Client: The target is the IIB component of an L-Asc family PTS system from the Terrabacteria group: MLKILMVCGAGLGSSFACQMSVESVLKELNVSAILDHADISSVGGSNADIIISAKNFEPQVKRYNTDATVIFLNGLVDKREIKEKLIPVLKEKGEL

The starting antibody Fv is: VH: QVQLQESGPGLVKPSETLSLTCTVSGFSVEDQLWHWVRQAPGKGLEWLGVIWDPEPAIYNTPFTSRLTISVDTSKNQFSLKLSSVTAADTAVYYCARDDDDYFDHWGQGTLVTVSS VL: EIVLTQSPDFQSVTPKEKVTITCRASQSVDTVLHWYQQKPDQSPKLLIKHATTLDSGIPSRFSGSGSGTDFTLTINSLEAEDAATYYCQQTHSFPYTFGQGTKLEIK

Structure prediction before any mutation:
């Protein structure tokens, strides 16, 4: 089962809101995943398959070495954008 | 281009329900987080709560029993209802848009006075 | 709840002077702290986001620094139009909170 980590800088409130929106999209797509949210410092120690973060934190996130596929969002609760960016990654990982 | 405007009665009687609407133009209410903040005369800013459709709102602790925030996507609006008001609820009420954890757009604010 | 304590509550300053306002959080908010300016009878205006980043259109005399629990807003060479009340805000964790405000007046 895929593990997806939502990270938005150090702000846990917006990461939680993003997690709820991603969960809604996954339910629509009928895909199961383990969801969690954390601050950006958790990227380096993460065993997630997918990391979702805000676009403006791309430089900070990219400083970490990670095997995860990283998705950057302009709108953290924009389900249309989440769906558009998540579907190709889910297909690549064999979940769709 | 994004504009927020509060509207509603400026005078509310004690024990009644304060009801305000924020009309959003230039952006969809479905795509961001939306906040209510108030400021009593001569006092600081107080965060009331947030909503992002279709998820339930999150309220500041003192307001969990009296406050309801809701979204009307057909009108591109979000609203506040605060029940059982007292004089302590007299304040300027602001609506605000959340962009990446900071409030980048604010309404002009509307004064609500709670008085007999 | 994360309490933000600003210092000073009030300061009367001469134009062209450097002004420093501090904000102390009761627990770490990392860099998820923002500064707003509010002039009388106006809505708050975003100045600095994520502790150090100036919002678009804000004069370069404003700067922010800090992380964790101790944050500073600095105005280098104060101008008359900077007379206002300044608030810090944390959005690290719900509930979101504001500092109590710092009022600046021009002598």
């Amino acid at each position: 089962m895929l593990k997806i980590l939502m990270v938005c800088g150090a702000g846990l409130g917006s990461s939680f809101a993003c997690q709820m929106s991603v969960e809604s999209v996954l339910k629509e797509l009928n895909v199961s995943a383990i969801l969690d949210h954390a601050d950006i410092s958790s990227v380096g120690g993460s065993n997630a398959d997918i990391i979702i973060s805000a676009k403006n934190f791309e430089p900070q996130v990219k400083r970490y070495n990670t095997d995860a596929t990283v998705i950057f969002l302009n709108g953290l609760v924009d389900k249309r954008e989440i769906k558009e960016k998540l579907i190709p990654v889910l297909k690549e990982k064999g979940e769709l | 281009q994004v504009q927020l405007q509060e509207s509603g009665p400026g005078l509310v009687k004690p024990s009644e329900t304060l009801s305000l609407t924020c009309t959003v133009s230039g952006f969809s209410v479905e795509d961001q987080l939306w906040h209510w903040v108030r400021q009593a005369p001569g006092k600081g800013l107080e965060w009331l709560g947030v909503i992002w459709d279709p998820e339930p709102a999150i309220y500041n602790t003192p307001f969990t029993s009296r406050l309801t925030i809701s979204v009307d996507t057909s009108k591109n609006q979000f609203s506040l209802k605060l029940s059982s008001v007292t004089a302590a609820d007299t304040a300027v009420y602001y609506c605000a848009r959340d962009d990446d954890d900071y409030f980048d757009h604010w309404g002009q604010g509307t004064l609500v006075t709670v008085s007999s | 709840e994360i309490v933000l304590t600003q210092s000073p509550d009030f300061q009367s300053v001469t134009p062209k002077e450097k002004v420093t306002i501090t904000c102390r959080a009761s627990q770490s908010v990392d860099t998820v702290l923002h500064w707003y300016q509010q002039k009388p009878d106006q809505s708050p205006k975003l100045l600095i986001k994520h502790a150090t980043t100036l919002d678009s259109g804000i004069p370069s005399r404003f700067s922010g620094s800090g992380s964790g629990t101790d944050f500073t807003l600095t105005i280098n060479s104060l101008e008359a139009e900077d007379a206002a009340t300044y608030y810090c805000q944390q959005t690290h964790s719900f509930p979101y909170t504001f500092g109590q405000g710092t009022k600046l007046e021009i002598k």

Where do they meet?

Consultant: The heavy chain faces target Ser14, Ala17, Met20, Asn56, Phe57 and Val77 through Lys79. The light chain covers target Ala10 through Gly13, reaches Phe57 and lies near Asp39. Antibody residues carry H: or L:, numbered sequentially along each chain. All structures and outcomes here are computed, not measured.

Client: With that design as the template, our running best, what does L:Asp30 to Lys do?

Consultant: This CDR-L1 aspartate sits near the like charge of target Asp39. Computed binding is essentially unchanged, so the template stays. The lysine forms a salt bridge with target Asp39, apparently not enough by itself.

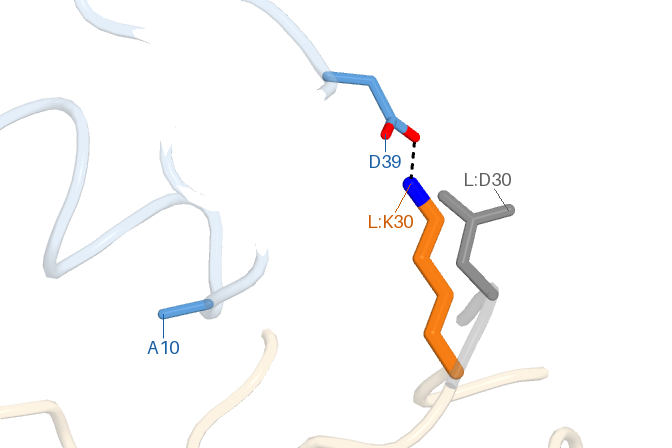
L:Asp30 to Lys, with the old side chain gray, the new one orange, and target Ala10 and Asp39 blue. These views use one predicted model apiece and draw its polar contacts as dashes; some don't hold up in repeat predictions, and the text doesn't count them.

Client: What about L:Asp30 to Arg, L:Val32 to His and L:Ser93 to Tyr together?

Consultant: L:Asp30 neighbors target Asp39, L:Val32 rests against target Ala10 and Gly11, and L:Ser93 grazes target Leu12. The trial scores below the template. No reliable pose emerges, so contacts cannot explain why.

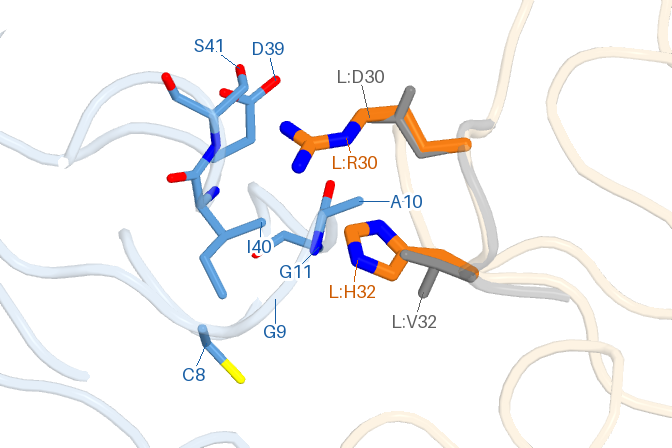
L:Asp30 to Arg and L:Val32 to His, overlaid on the template's pose near target Ala10, Gly11 and Asp39.

Client: And H:Asp53 to Gln, H:Asp101 to Thr and L:His92 to Tyr?

Consultant: H:Asp53 brushes target Lys79, and H:Asp101 hydrogen-bonds to target Ser14. L:His92 lies against target Leu12 and pairs backbone to backbone with it and Gly13. The combination is predicted to weaken binding. Its placement is uncertain, so losing the bond to target Ser14 is only a possible cause.

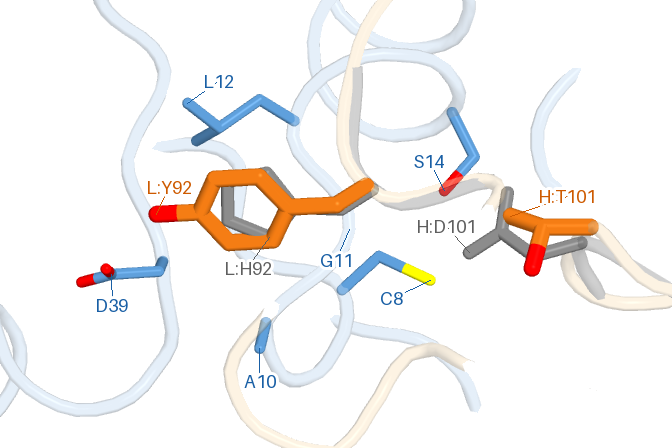
L:His92 to Tyr and H:Asp101 to Thr, overlaid on the template's pose near target Leu12, Ser14 and Asp39.

Client: How does L:Tyr96 to Gln fare alone?

Consultant: This CDR-L3 tyrosine only skims target Gly13 and Ser14. Computed binding goes down, and the variant has no dependable pose. Perhaps the ring supports the surrounding antibody loops.

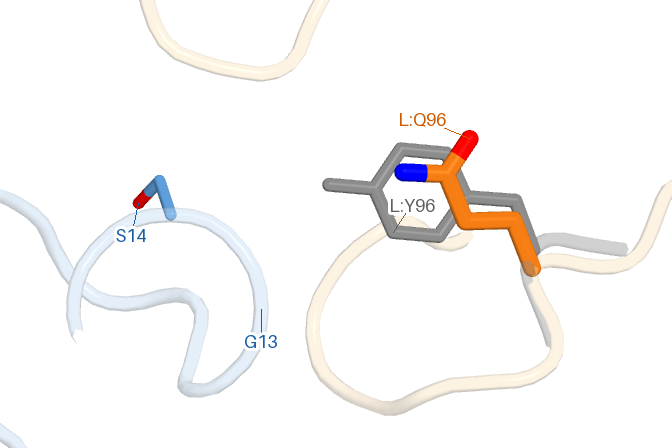
L:Tyr96 to Gln, beside target Gly13 and Ser14.

Client: What happens with H:Asp31 to Gly?

Consultant: This CDR-H1 aspartate lies close to another acid, target Asp78. The mutation is predicted to strengthen binding and enters the template. Glycine hardly touches target Val77 and Asp78, while H:Trp52 gains a hydrogen bond to target Ser21. Relief of charge repulsion is the likely reason.

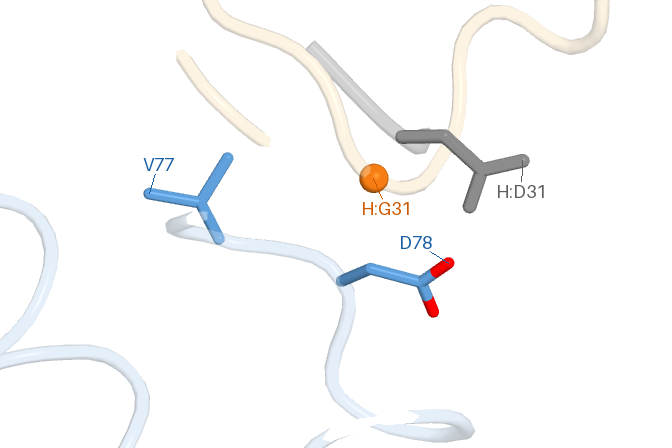
H:Asp31 to Gly, beside target Val77 and Asp78.

Client: Take H:Trp52 to Leu, L:His92 to Gln and L:Phe94 to Ala.

Consultant: H:Trp52 covers target Ala17, Met20 and Val77 and bonds to Ser21. L:His92 holds the target's Gly11 to Gly13 stretch, and L:Phe94 leans on target Gly13. The trial scores far below the template and cannot be placed reliably. Removing three rings probably costs much packing, though their separate shares are unknown.

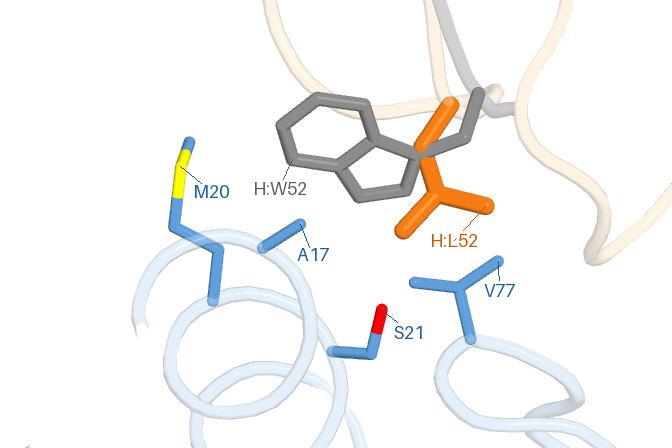
H:Trp52 to Leu, overlaid on the template's pose near target Ala17, Met20, Ser21 and Val77.

Client: What about H:Pro56 to His?

Consultant: The proline, in CDR-H2, just reaches target Met20. The change is predicted to stabilize the complex and is carried forward. Histidine packs against that methionine, and H:Asp53 gains a salt bridge with target Lys79, although H:Trp52 loses its bond to target Ser21. Fuller packing and a small loop adjustment may both contribute.

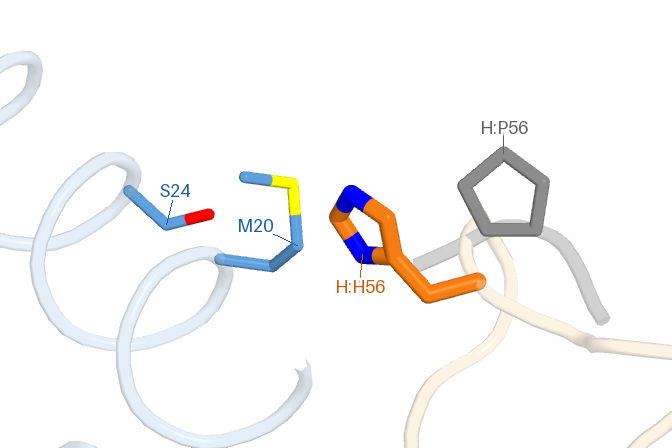
H:Pro56 to His, beside target Met20 and Ser24.

Client: And H:Gly31 to Ile?

Consultant: The glycine has only marginal contact with target Val77 and Asp78. The variant scores level with the template and is not kept. Isoleucine rests on target Asp78, but a hydrocarbon probably gains little against a charged residue.

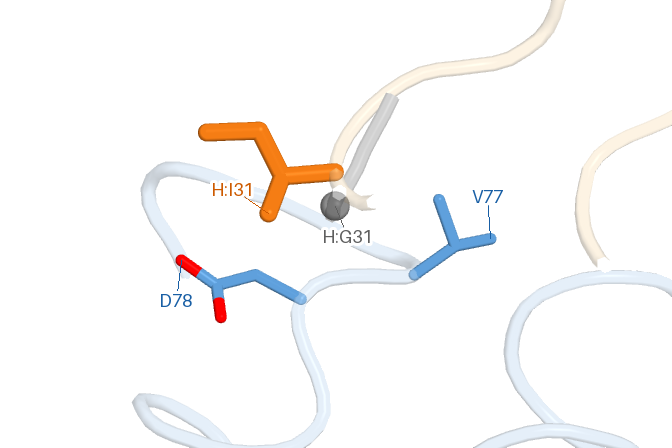
H:Gly31 to Ile, beside target Val77 and Asp78.

Client: Next door, what does H:Gln32 to Pro do?

Consultant: The glutamine lightly touches target Val77. Proline is disfavored by the calculation and makes no lasting target contact. The salt bridge to target Lys79 passes from H:Asp53 to H:Glu55, H:Glu30 pairs with target Arg80, and H:Trp52 regains target Ser21. Those contacts do not explain the decline; proline may strain CDR-H1.

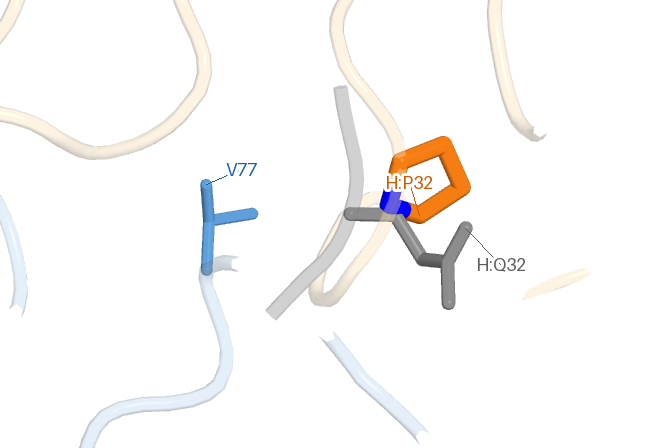
H:Gln32 to Pro, beside target Val77.

Client: How about H:Asp53 to Glu, H:Asp100 to Glu and L:Phe94 to Leu?

Consultant: H:Asp53 pairs with target Lys79, H:Asp100 in CDR-H3 hydrogen-bonds to target Asn56 and contacts Phe57, and L:Phe94 meets target Gly13. The set is predicted to destabilize the complex. H:Glu53 and L:Leu94 keep their partners, but H:Glu100 merely rests on target Asn56, without the bond or the Phe57 contact. The longer acid may fit poorly, though the trial does not isolate it.

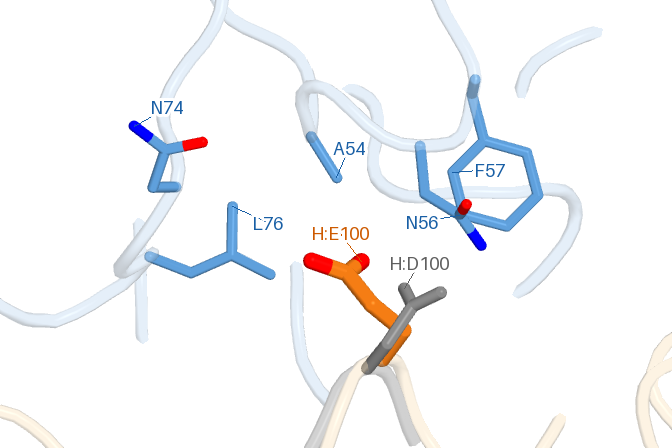
H:Asp100 to Glu, with target Asn56, Phe57 and nearby residues.

Client: What follows from H:Gly31 to Ser, H:Leu33 to Phe and L:Tyr96 to Arg?

Consultant: H:Gly31 skims target Val77 and Asp78, H:Leu33 packs against target Val77, and L:Tyr96 grazes target Gly13 and Ser14. Computed binding goes down sharply. Yet the serine contacts target Asp78, the phenylalanine adds target Ala17, the arginine keeps the same light touch, and CDR-H2 gains polar links to target Ser21, Ser24 and Lys79. The contacts offer no explanation; crowding by the ring or a poorly accommodated arginine charge might be responsible.

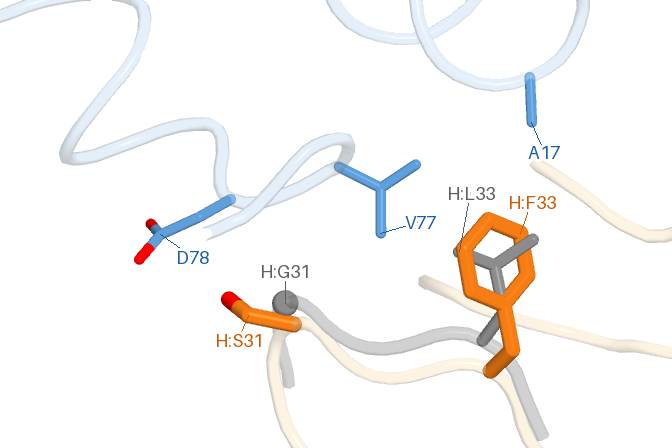
H:Leu33 to Phe and H:Gly31 to Ser, beside target Ala17, Val77 and Asp78.

Client: And L:His50 to Phe?

Consultant: This CDR-L2 histidine meets target Phe57 in the starting design but has no persistent contact in the template. Predicted binding holds about steady, and histidine stays. The new ring touches target Ala10 without evident benefit.

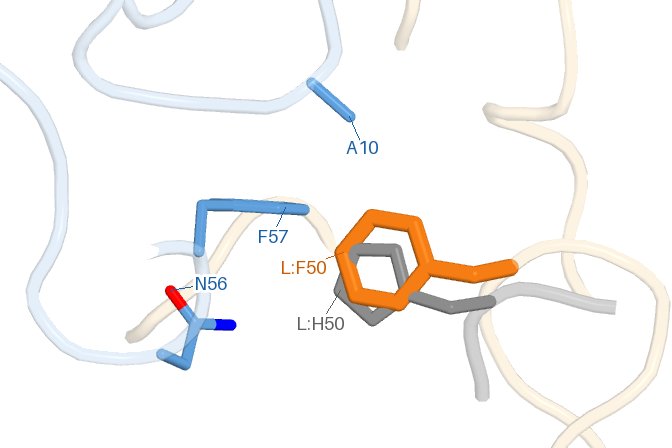
L:His50 to Phe, beside target Ala10, Asn56 and Phe57.

Client: What does H:Gly31 to Val give?

Consultant: Again the glycine scarcely reaches target Val77 and Asp78. The calculation has no clear preference, so the template stands. Valine contacts target Asp78 as isoleucine does, suggesting that avoiding negative charge matters more here than size.

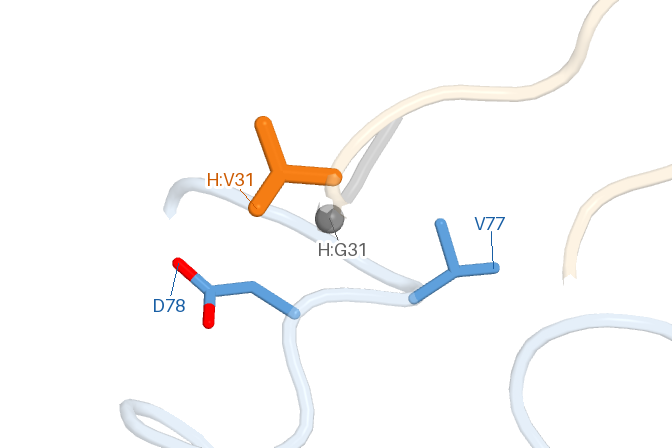
H:Gly31 to Val, beside target Val77 and Asp78.

Client: Take L:Asp30 to Lys, L:His92 to Tyr and L:Ser93 to Asp.

Consultant: L:Asp30 faces target Asp39, L:His92 bonds through its backbone to target Leu12 and Gly13, and L:Ser93 brushes the same pair. The trial scores above the template and replaces it. L:Lys30 forms a salt bridge with target Asp39. L:Tyr92 hydrogen-bonds to that same acid, keeps the backbone bonds and covers target Gly11 and Leu12, while L:Asp93 also rests on that leucine. The mutations may cooperate, since the lysine alone is neutral in the starting design and the tyrosine also appears in a disfavored set. None earns sole credit.

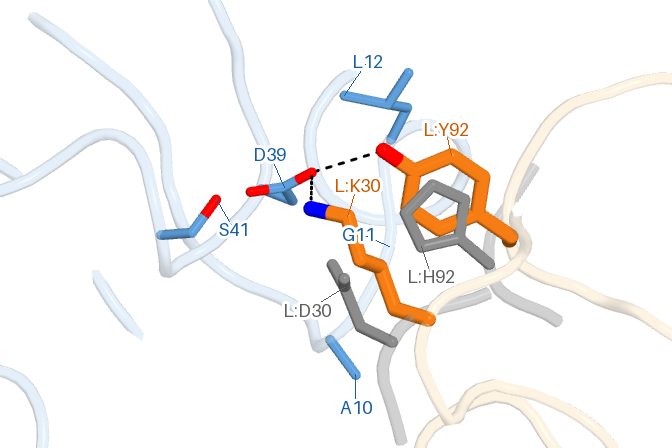
L:His92 to Tyr and L:Asp30 to Lys, near target Gly11, Leu12 and Asp39.

Client: What about H:Asp53 to Glu, H:His56 to Leu and L:Tyr92 to Met?

Consultant: H:Asp53 pairs with target Lys79, H:His56 lies on target Met20, and L:Tyr92 engages target Gly11 through Gly13 and Asp39. Together the mutations are predicted to weaken binding. Packing and the backbone pairing persist, but the salt bridge to target Lys79 and the hydrogen bond to target Asp39 disappear. H:Asp100 also loses its bond to target Asn56, and H:Asp101 its bond to the target's Ala10 backbone. These losses probably outweigh H:Trp52 regaining target Ser21.

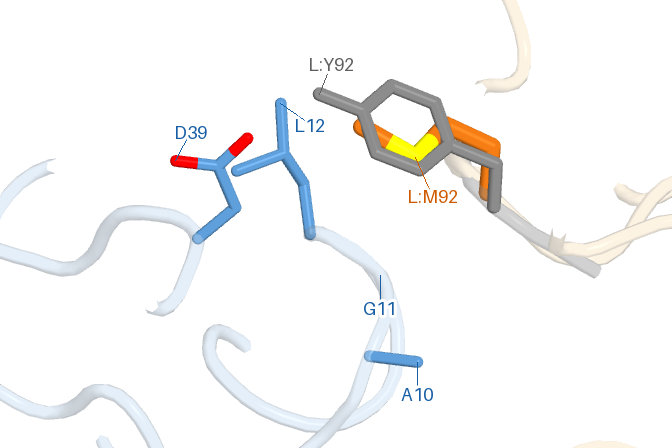
L:Tyr92 to Met, beside target Ala10, Gly11, Leu12 and Asp39.

Client: Which design comes out best overall?

Consultant: The one carrying H:Gly31, H:His56, L:Lys30, L:Tyr92 and L:Asp93. It scores far above the start, with a confidently predicted interface: VH: QVQLQESGPGLVKPSETLSLTCTVSGFSVEGQLWHWVRQAPGKGLEWLGVIWDPEHAIYNTPFTSRLTISVDTSKNQFSLKLSSVTAADTAVYYCARDDDDYFDHWGQGTLVTVSS VL: EIVLTQSPDFQSVTPKEKVTITCRASQSVKTVLHWYQQKPDQSPKLLIKHATTLDSGIPSRFSGSGSGTDFTLTINSLEAEDAATYYCQQTYDFPYTFGQGTKLEIK

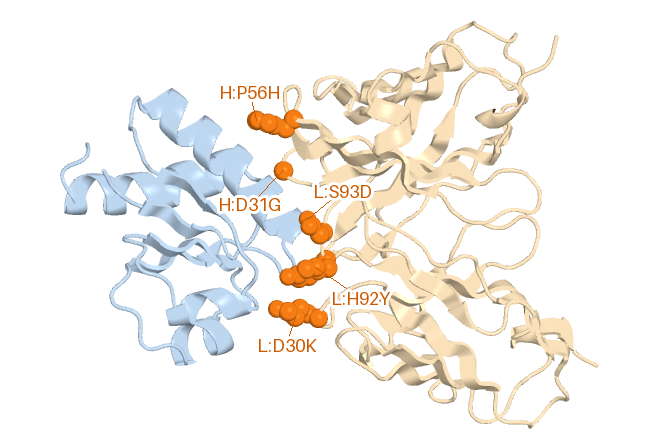
The whole final complex, with the target pale blue, the binder pale orange and side chains that differ from the start as orange spheres.

Client: So what does this target want from a binder?

Consultant: The predictions favor nonpolar and aromatic cover over target Phe16, Ala17, Met20 and Val77, supplied by H:Leu33, H:Trp52, H:His56 and H:Ile58. They favor short acids at H:Asp53, H:Asp100 and H:Asp101, facing target Lys79, Asn56 and Ser14 respectively. Along target Ala10 through Gly13, the preferred design has compact L:Val32 and L:Asp93 and aromatic L:Tyr92 and L:Phe94, with L:Lys30 and L:Tyr92 jointly engaging target Asp39. Several of these preferences rest only on combined mutations.

Single mutations argue against an acid in place of H:Gly31, proline in place of H:Gln32 or H:His56, and glutamine in place of L:Tyr96. Extra contacts alone do not reliably raise computed binding.